Substitutions in a nanobody directed at an HxlR family regulator

The target, an HxlR family transcriptional regulator from Thiothrix eikelboomii: MSPTTQSAYSQLEDVVGCKWSVSVLRAIAEGVSRPGALERHVQGISTKVLSERLRKLTSYGLLAKQVYAEVPPRTEYSLTENGQKLVRIIDQLKLLDVEIKRTET

The starting binder, a 119-residue nanobody: QVKLEESGGGLVQAGRSLRLSCAASEHYYSITLMGWFRQAPGKERESVAVINWNDGSTSYADSVKGRFTISRDNAKKTLYLQMNSLKPEDTAVYYCAAETEDGVGFDSWGQGTQVTVSS

Predicted starting complex, target first:
């Protein structure tokens, strides 16, 4: 199945609607770049879910993956320009969530 | 996942050499890193040597530098470990491993081959 059957907006909905994707993006924005450190940082995420989200976020063009032939080997993730833009949008959504909840009876 | 099969292990006297091979099959075109790992009885598995499949850069554990050489044959999709000047401390099960483009960390592992170095 080609990625061209899923719109960019639909991909962004997949990310924003997933608490794990949001948590992973924000951890990376805070400078947590390695999968093991991400698993420890994002409380409650499983190894399987983290791996799936990293793969999807990379395929959406929101993350860049770098591999280093070191001993021990090192793999790092960073935000792309679009990933940085999305994190800023997520920050605005969280502010709106606070405002909406403040007005509830 | 890449299918990996190691070969070339065995019993050798200290000071001699051994060459391990690791044949990759299925999905080998997506490999980004490969490496050799080893685990001695009662110890944690450790990285021995790693090669970036795309640019050929390599790194070695301090304990094997100058004695072991990692190399690859892209046409045969085969990874090698030349182990020279073997020591009893090199005795372990040696594993071939790969990271693919879609993987997070090393996601493919061989079953291992035993290397035993007698004094």
């Amino acid at each position: 199945m080609s990625p061209t059957t899923q719109s960019a907006y639909s991909q962004l909905e997949d990310v924003v609607g997933c608490k794990w994707s949001v948590s992973v993006l924000r951890a990376i924005a805070e400078g947590v770049s390695r999968p093991g450190a991400l698993e420890r940082h994002v409380q409650g995420i499983s190894t399987k879910v983290l791996s799936e989200r990293l793969r999807k976020l990379t395929s959406y063009g929101l993350l860049a993956k770098q591999v280093y032939a070191e001993v021990p080997p090192r793999t790092e993730y960073s935000l792309t320009e679009n990933g940085q833009k999305l994190v800023r949008i997520i920050d605005q959504l969280k502010l709106l969530d606070v405002e909406i909840k403040r007005t509830e009876t | 996942q890449v299918k990996l099969e190691e070969s070339g292990g065995g019993l050798v006297q200290a000071g001699r050499s051994l060459r391990l091979s690791c044949a990759a099959s299925e999905h080998y075109y997506s490999i980004t890193l490969m490496g050799w790992f080893r685990q001695a009885p009662g110890k944690e598995r450790e990285s021995v040597a790693v090669i970036n499949w795309n640019d050929g850069s390599t790194s070695y554990a301090d304990s094997v530098k100058g004695r072991f050489t990692i190399s690859r044959d892209n046409a045969k999709k085969t990874l090698y470990l030349q182990m020279n000047s073997l020591k009893p401390e090199d005795t372990a099960v040696y594993y071939c491993a790969a990271e693919t483009e879609d993987g997070v960390g090393f996601d493919s592992w061989g079953q291992g081959t035993q290397v035993t170095v007698s004094s």

The target site comprised two strands, carrying Lys65, Val67, Tyr68, Arg74, Thr75 and Tyr77, the loop from Ala69 to Pro73 between them, and a helical patch of Pro35, Ser51, Leu54 and Arg55. The nanobody's CDR1 and CDR2 faced the first strand and the loop, while CDR3 reached across to the helices. Numbering is sequential along each chain and follows no antibody scheme.

All structures and outcomes here were computed, and none was measured in an assay. Each trial modified the baseline, the best design so far, and was compared with it.

Trial 1 was L33I+S59P. In CDR1, Leu33 lay against target Val67, Tyr68 and Ala69; in CDR2, Ser59 hydrogen-bonded to the target's Ala69 backbone and touched Glu70. Judged against the baseline, the variant's predicted hold was much looser. It had no reliable placement, so new contacts could not be read. Proline lacks an amide hydrogen and may have suited backbone pairing poorly.

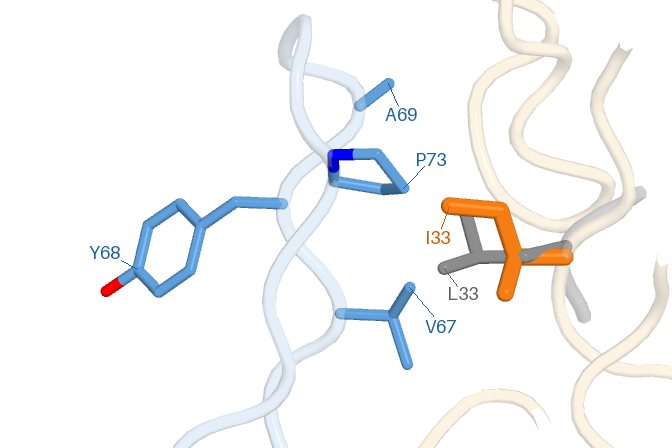
L33I near target Val67, Tyr68 and Ala69, with the old side chain gray, the new one orange and target residues blue. Dashes in these pictures mark polar contacts in a single prediction; only those that persist from model to model count as bonds in the text.

Trial 2 was T32H+N52A+S59G+T100I. Thr32 touched target Val67, Asn52 grazed Val67 and Ala69, Ser59 bonded to Ala69, and the Thr100 backbone bonded to Lys65. Under these substitutions, the modelled interface became far weaker, and its geometry was uncertain. A bulky histidine or the loss of the asparagine amide could have hurt, but neither was isolated.

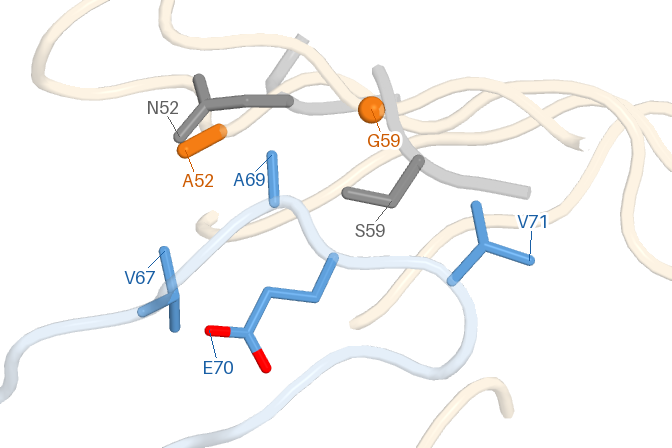
S59G and N52A near target Val67, Ala69, Glu70 and Val71.

Trial 3 was V50F+V104S. Val50 of CDR2 rested on target Ala69, Val71 and Pro73, and Val104 of CDR3 on Pro35, Ser51 and Leu54. When the pair was applied, contact was expected to weaken sharply. No dependable pose emerged. Phenylalanine may have crowded the loop, while serine offered the helices little nonpolar surface.

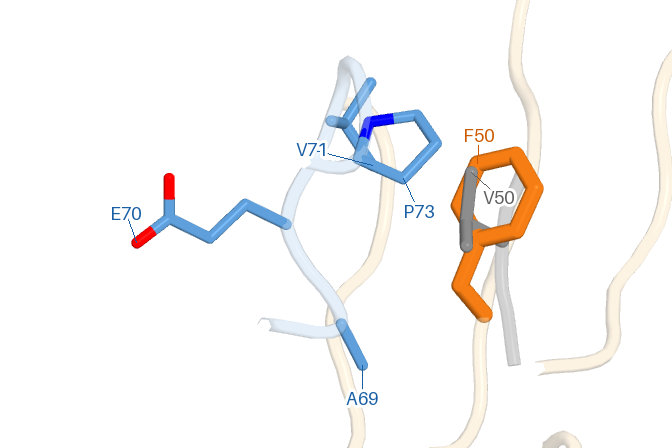
V50F beside target Ala69, Val71 and Pro73.

Trial 4 was S57D+T58I+F106I. Ser57 and Thr58 only brushed target Ala69, while Phe106 of CDR3 lay against Pro73. In the presence of these substitutions, predicted binding appeared greatly diminished, with no settled arrangement. Aromatic rings stack well on proline, and isoleucine probably could not reproduce that fit.

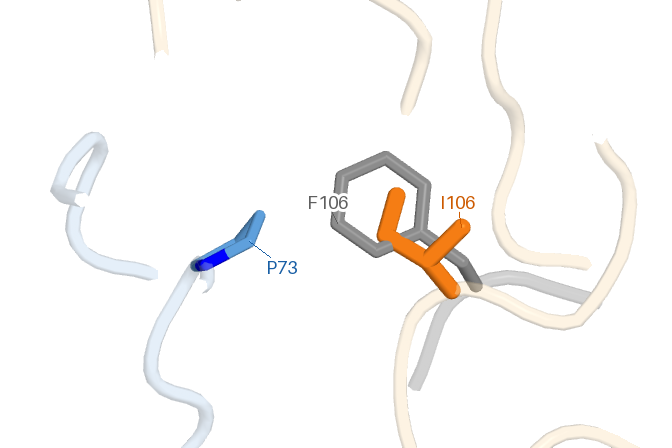
F106I beside target Pro73.

Trial 5 examined T58S+E99P+G103F. Thr58 grazed target Ala69. In CDR3, Glu99 formed a salt bridge with target Lys65 and a hydrogen bond with Thr75, and the Gly103 backbone bonded to Lys65. Predicted binding fell steeply, and the pose became unreliable. Proline could supply neither of the glutamate's bonds, and phenylalanine may have been too large for glycine's place.

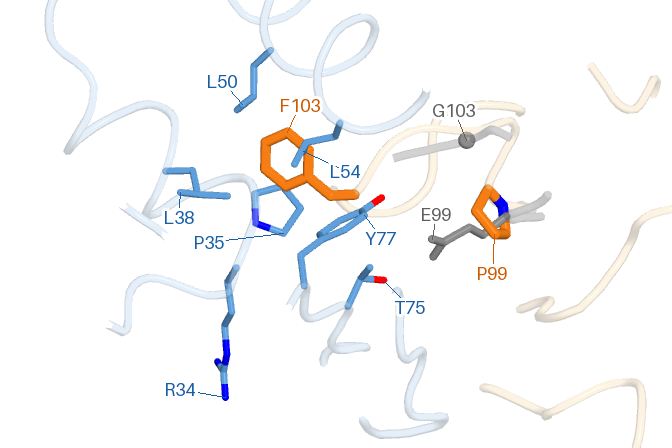
G103F and E99P laid onto the baseline pose, near target Pro35, Leu54, Thr75 and Tyr77.

Trial 6 was E101W+F106V. Glu101 bonded through its backbone to target Lys65, and Phe106 covered Pro73. Relative to the baseline, the computed grip was far looser, and the binder could not be placed with confidence. A backbone bond can survive a side-chain change, so a reshaped CDR3 or the missing phenyl ring seemed plausible causes.

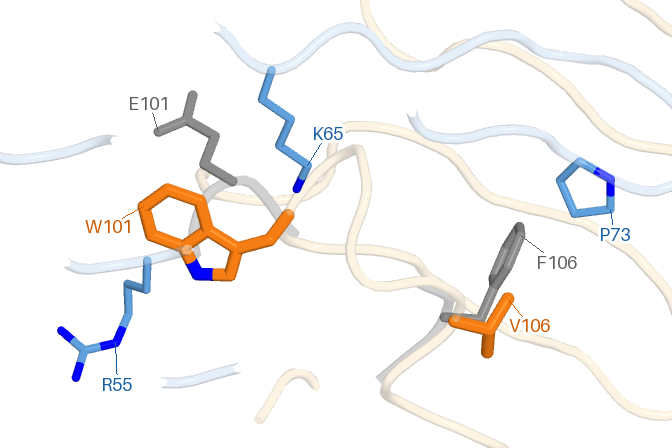
E101W and F106V laid onto the baseline pose, near target Arg55, Lys65 and Pro73.

Trial 7 was L33V+E99D+E101P+F106V. Leu33 touched target Val67 to Ala69, Glu99 and Glu101 engaged Lys65, and Phe106 met Pro73. Under this set, the interface was predicted to become much weaker. No trustworthy complex resulted. The shorter side chains may have fallen short of their partners, and proline may have bent CDR3.

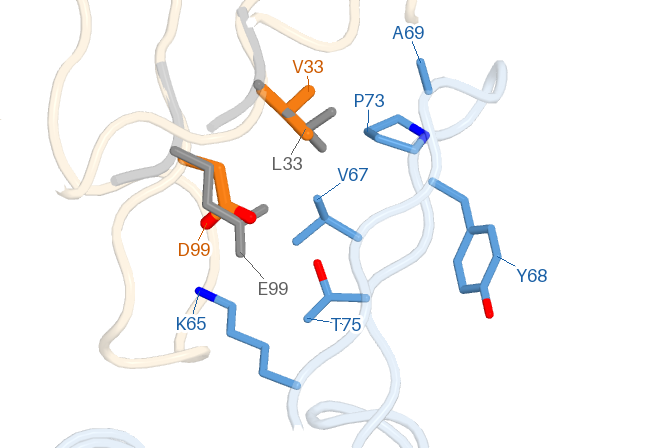
L33V and E99D laid onto the baseline pose, near target Lys65, Val67, Ala69 and Thr75.

Trial 8 was S59K+E99R+E101D+F106Y. Ser59 bonded to target Ala69, Glu99 and Glu101 to Lys65, and Phe106 rested on Pro73. With these applied, contact was expected to weaken greatly, and the docking was uncertain. Arg99 would have faced a like charge in target Lys65, a likely penalty that obscured the milder aspartate and tyrosine changes.

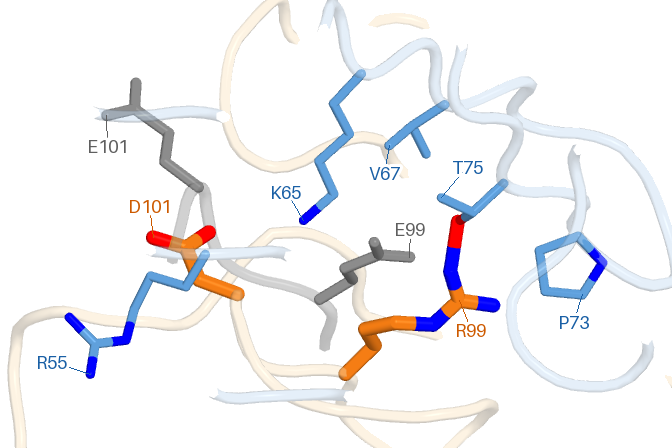
E99R and E101D near target Arg55, Lys65 and Thr75.

Trial 9 was S57H+S59R. Ser57 skimmed target Ala69, while Ser59 bonded to its backbone and touched Glu70. In their presence, the substitutions appeared to cut predicted binding severely. The pose was too doubtful to show any pairing of arginine with target Glu70. This stretch of CDR2 may have had little room for large side chains.

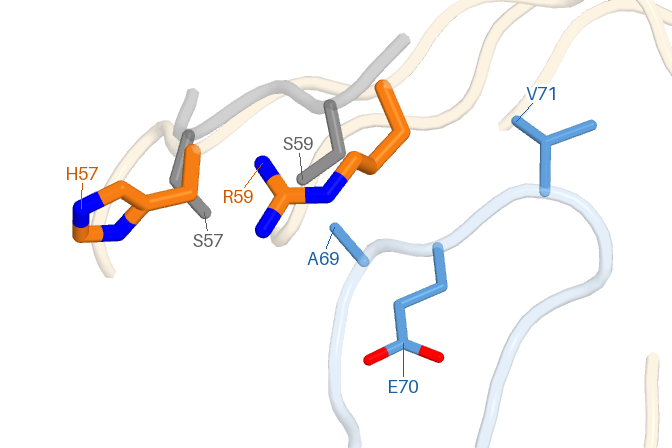
S59R and S57H near target Ala69, Glu70 and Val71.

Trial 10 examined L33A+N54R+D102S. Leu33 lay along target Val67 to Ala69, the binder's Asn54 had no consistent partner, and Asp102 touched target Arg55. Modelled binding was greatly diminished, with no convincing pose. Alanine gave up nonpolar surface and serine removed a negative charge near an arginine, either of which could have mattered.

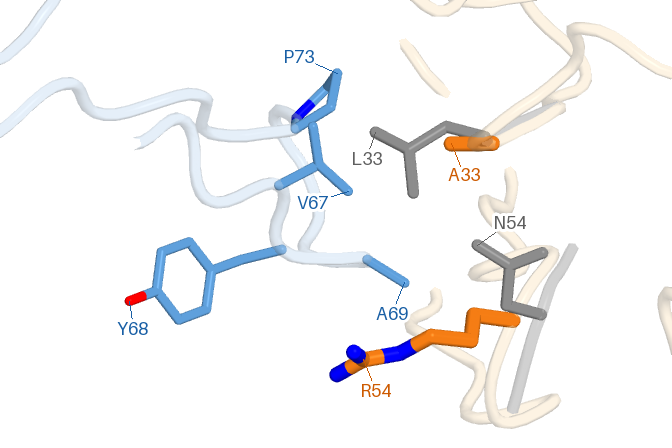
L33A and N54R laid onto the baseline pose, with target Val67, Tyr68 and Ala69.

Trial 11 was V50Y+S57M+E99Y. Val50 met target Ala69, Val71 and Pro73, Ser57 grazed Ala69, and Glu99 bonded to Lys65 and Thr75. Compared with the baseline, the predicted hold was much looser and the placement unresolved. As in trial 3, an aromatic ring at binder position 50 may have crowded the loop, though all these side chains grew.

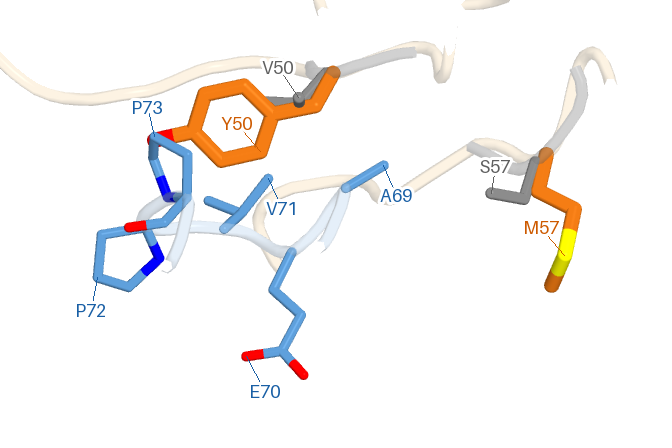
V50Y and S57M laid onto the baseline pose, along target Ala69 to Pro73.

Trial 12 was E101Q+V104F. The Glu101 backbone bonded to target Lys65, and Val104 sat against Pro35, Ser51 and Leu54. Under this pair, the computed interface became far weaker and lacked a dependable geometry. Glutamine preserved size, making an oversized Phe104 the likelier cause, although the lost charge could also have counted.

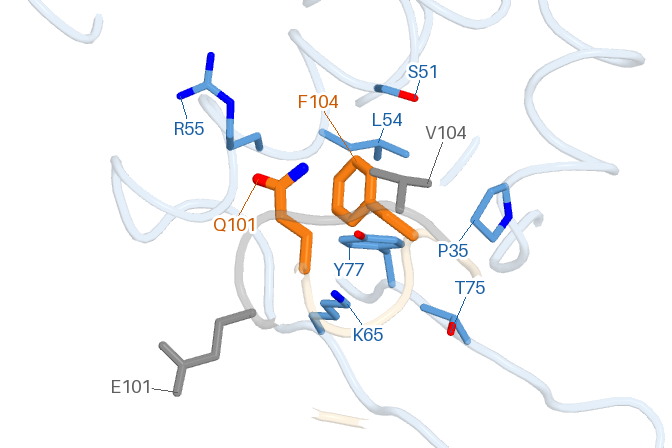
V104F and E101Q laid onto the baseline pose, near target Pro35, Ser51, Leu54 and Lys65.

Trial 13 was I51L+V104R+F106D. The binder's Ile51 brushed target Ala69, Val104 met the helical patch, and Phe106 covered Pro73. When these were applied, contact was expected to weaken drastically. No credible pose remained. Charged groups had replaced nonpolar contacts, where shedding their surrounding water would probably have been costly.

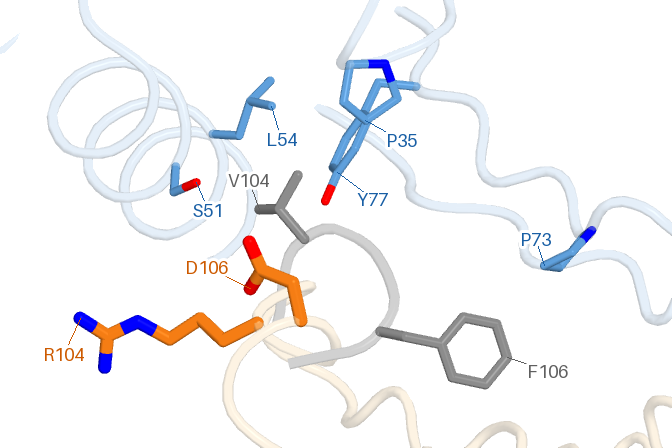
V104R and F106D laid onto the baseline pose, near target Pro35, Leu54 and Pro73.

Trial 14 was L33G+V104L+F106V. Leu33 touched target Val67 to Ala69, Val104 the helical patch, and Phe106 Pro73. With this combination present, predicted binding appeared sharply reduced, and the binder's position was unclear. Lost surface at binder positions 33 and 106 could have explained this, leaving leucine's fit at 104 unknown.

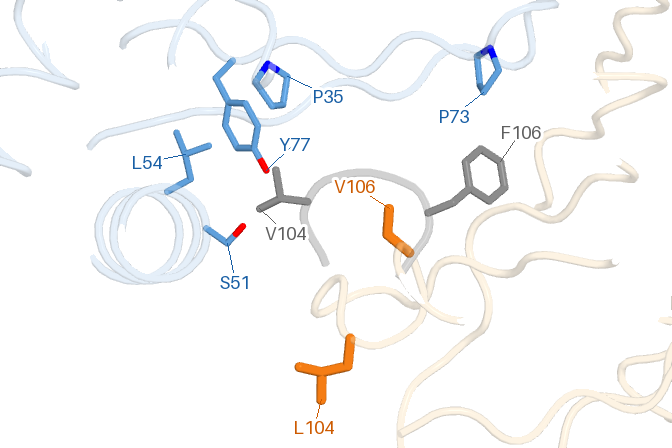
V104L and F106V laid onto the baseline pose, near target Pro35, Leu54 and Pro73.

Trial 15 examined S57P+E99Y+V104A. Ser57 skimmed target Ala69, Glu99 bonded to Lys65 and Thr75, and Val104 touched Pro35, Ser51 and Leu54. Computed binding was heavily diminished, without a reliable pose. Tyrosine may have been too bulky for the polar site and alanine too small for the helical one.

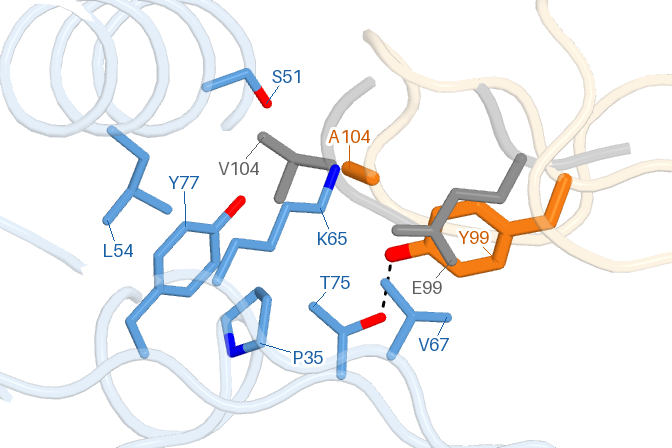
E99Y and V104A near target Pro35, Leu54, Lys65 and Thr75.

Trial 16 was S59G+E99Q. Ser59 bonded to the target's Ala69 backbone and touched Glu70, while Glu99 made its salt bridge with Lys65 and hydrogen bond with Thr75. Judged against the baseline, the predicted hold was firmer, and this variant became the new baseline.

Gly59 formed a backbone-to-backbone hydrogen bond with target Ala69, and Gln99 hydrogen-bonded to Lys65 and Thr75. Asn52 gained a bond to the target's Val67 backbone, while Leu33 lost touch with Tyr68 and framework Phe37 with Pro73. Glycine may have let CDR2 settle closer, and glutamine kept glutamate's reach, suggesting that the charge was dispensable. Neither could be credited alone. S59G had also appeared in trial 2, so its value evidently depended on the accompanying substitutions.

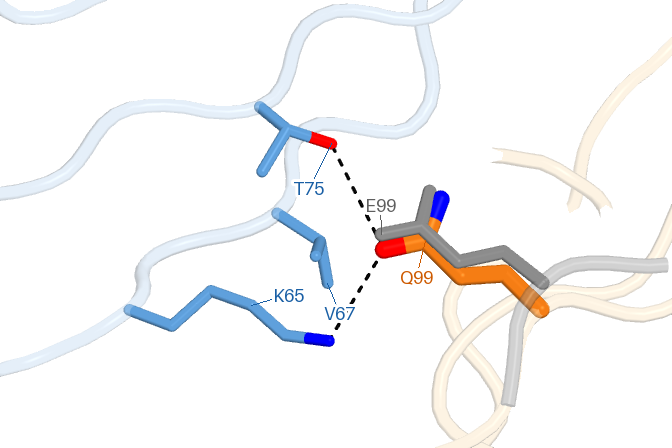
E99Q near target Lys65, Val67 and Thr75.

Trial 17 was W53L+T100M+G103S. Trp53 of CDR2 had no steady target partner, and Thr100 and Gly103 bonded to target Lys65 through their backbones. Under these substitutions, the modelled interface became stronger, and all were carried forward. Met100 and Ser103 kept those backbone bonds, and Leu53 still made no lasting contact. The contacts did not explain the gain, which may have come from subtle changes in loop shape.

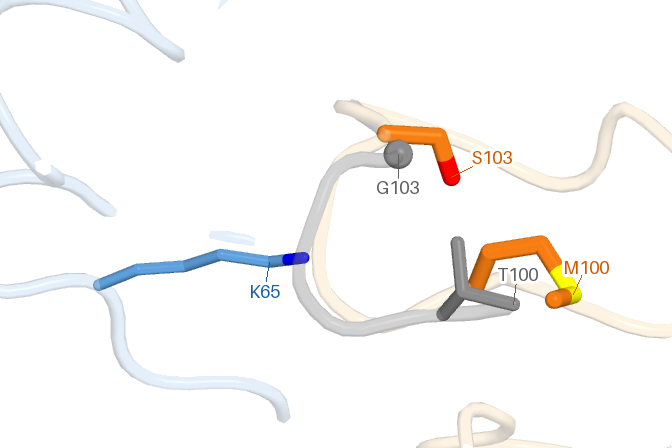
G103S and T100M near target Lys65.

Trial 18 was I51L+G59F+Q99N. Ile51 grazed target Ala69, Gly59 paired with the Ala69 backbone, and Gln99 now bonded to Thr75. When this set was applied, contact was expected to weaken greatly, so the baseline was kept. The pose was again uncertain. Phenylalanine may have obstructed the close backbone approach, and asparagine, like aspartate earlier, may have been too short.

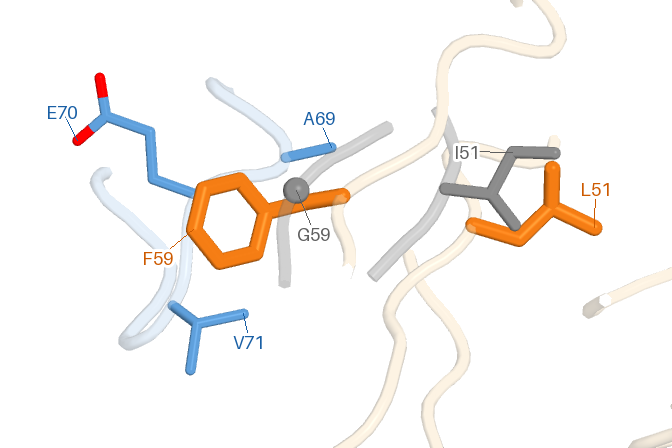
G59F and I51L near target Ala69, Glu70 and Val71.

Trial 19 was Y29F+T32D+L33M+G56D. Tyr29 and Gly56 had no consistent target contacts, Thr32 now only brushed target Lys65 and Val67, and Leu33 touched Val67 and Ala69. In the presence of these substitutions, predicted binding appeared enhanced, and the variant became the baseline.

Asp32 formed a salt bridge with target Lys65 and rested against Val67. Met33 kept leucine's contacts and regained target Tyr68, and Val50 picked up Glu70. Phe29 and Asp56 made no steady contact. The new charge pair and methionine's flexible reach were plausible contributors, though neither was tested alone.

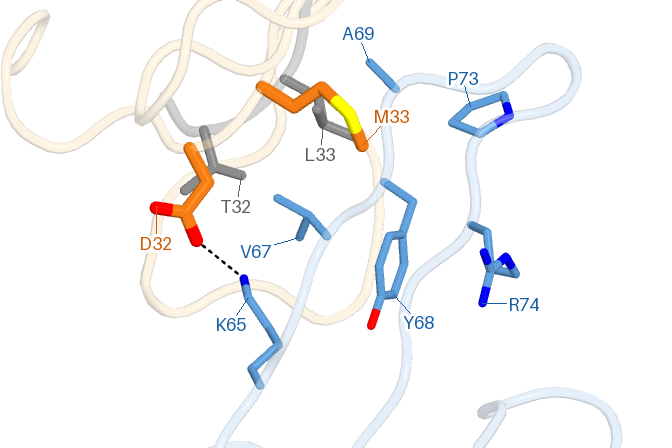
L33M and T32D near target Lys65, Val67, Tyr68 and Ala69.

The best design carried Y29F+T32D+L33M+W53L+G56D+S59G+E99Q+T100M+G103S. It was predicted to bind far better than the start, with moderate confidence in the modelled interface.

Its sequence: QVKLEESGGGLVQAGRSLRLSCAASEHYFSIDMMGWFRQAPGKERESVAVINLNDDSTGYADSVKGRFTISRDNAKKTLYLQMNSLKPEDTAVYYCAAQMEDSVGFDSWGQGTQVTVSS

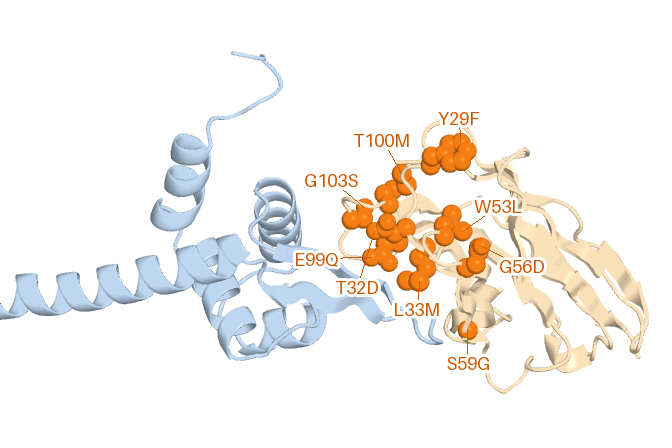
The whole final complex, with the target pale blue, the binder pale orange and side chains that differ from the start as orange spheres.

The predictions favored a binder that surrounded target Lys65, with an acidic side chain at position 32 and backbone hydrogen bonds from positions 100, 101 and 103. Methionine at 100 and a small residue at 103 were compatible with those bonds. At 99 they favored a polar side chain of glutamine's length, reaching target Thr75. Along the target's strand and loop, they favored a long nonpolar residue at 33, compact valine at 50, and Asn52 and Gly59 bonding to the Val67 and Ala69 backbones. Asp102 against target Arg55, Val104 against Pro35, Ser51, Leu54 and Tyr77, and Phe106 against Pro73 completed the interface.

The predictions argued against aromatic rings at binder position 50, bulk at 57 or 59, smaller or beta-branched residues at 33, a shortened, aromatic or positive side chain at 99, and prolines in the contacting loops. Every variant that replaced Val104 or Phe106 also fared much worse. Because substitutions always came in groups, these preferences remain inferences about combinations.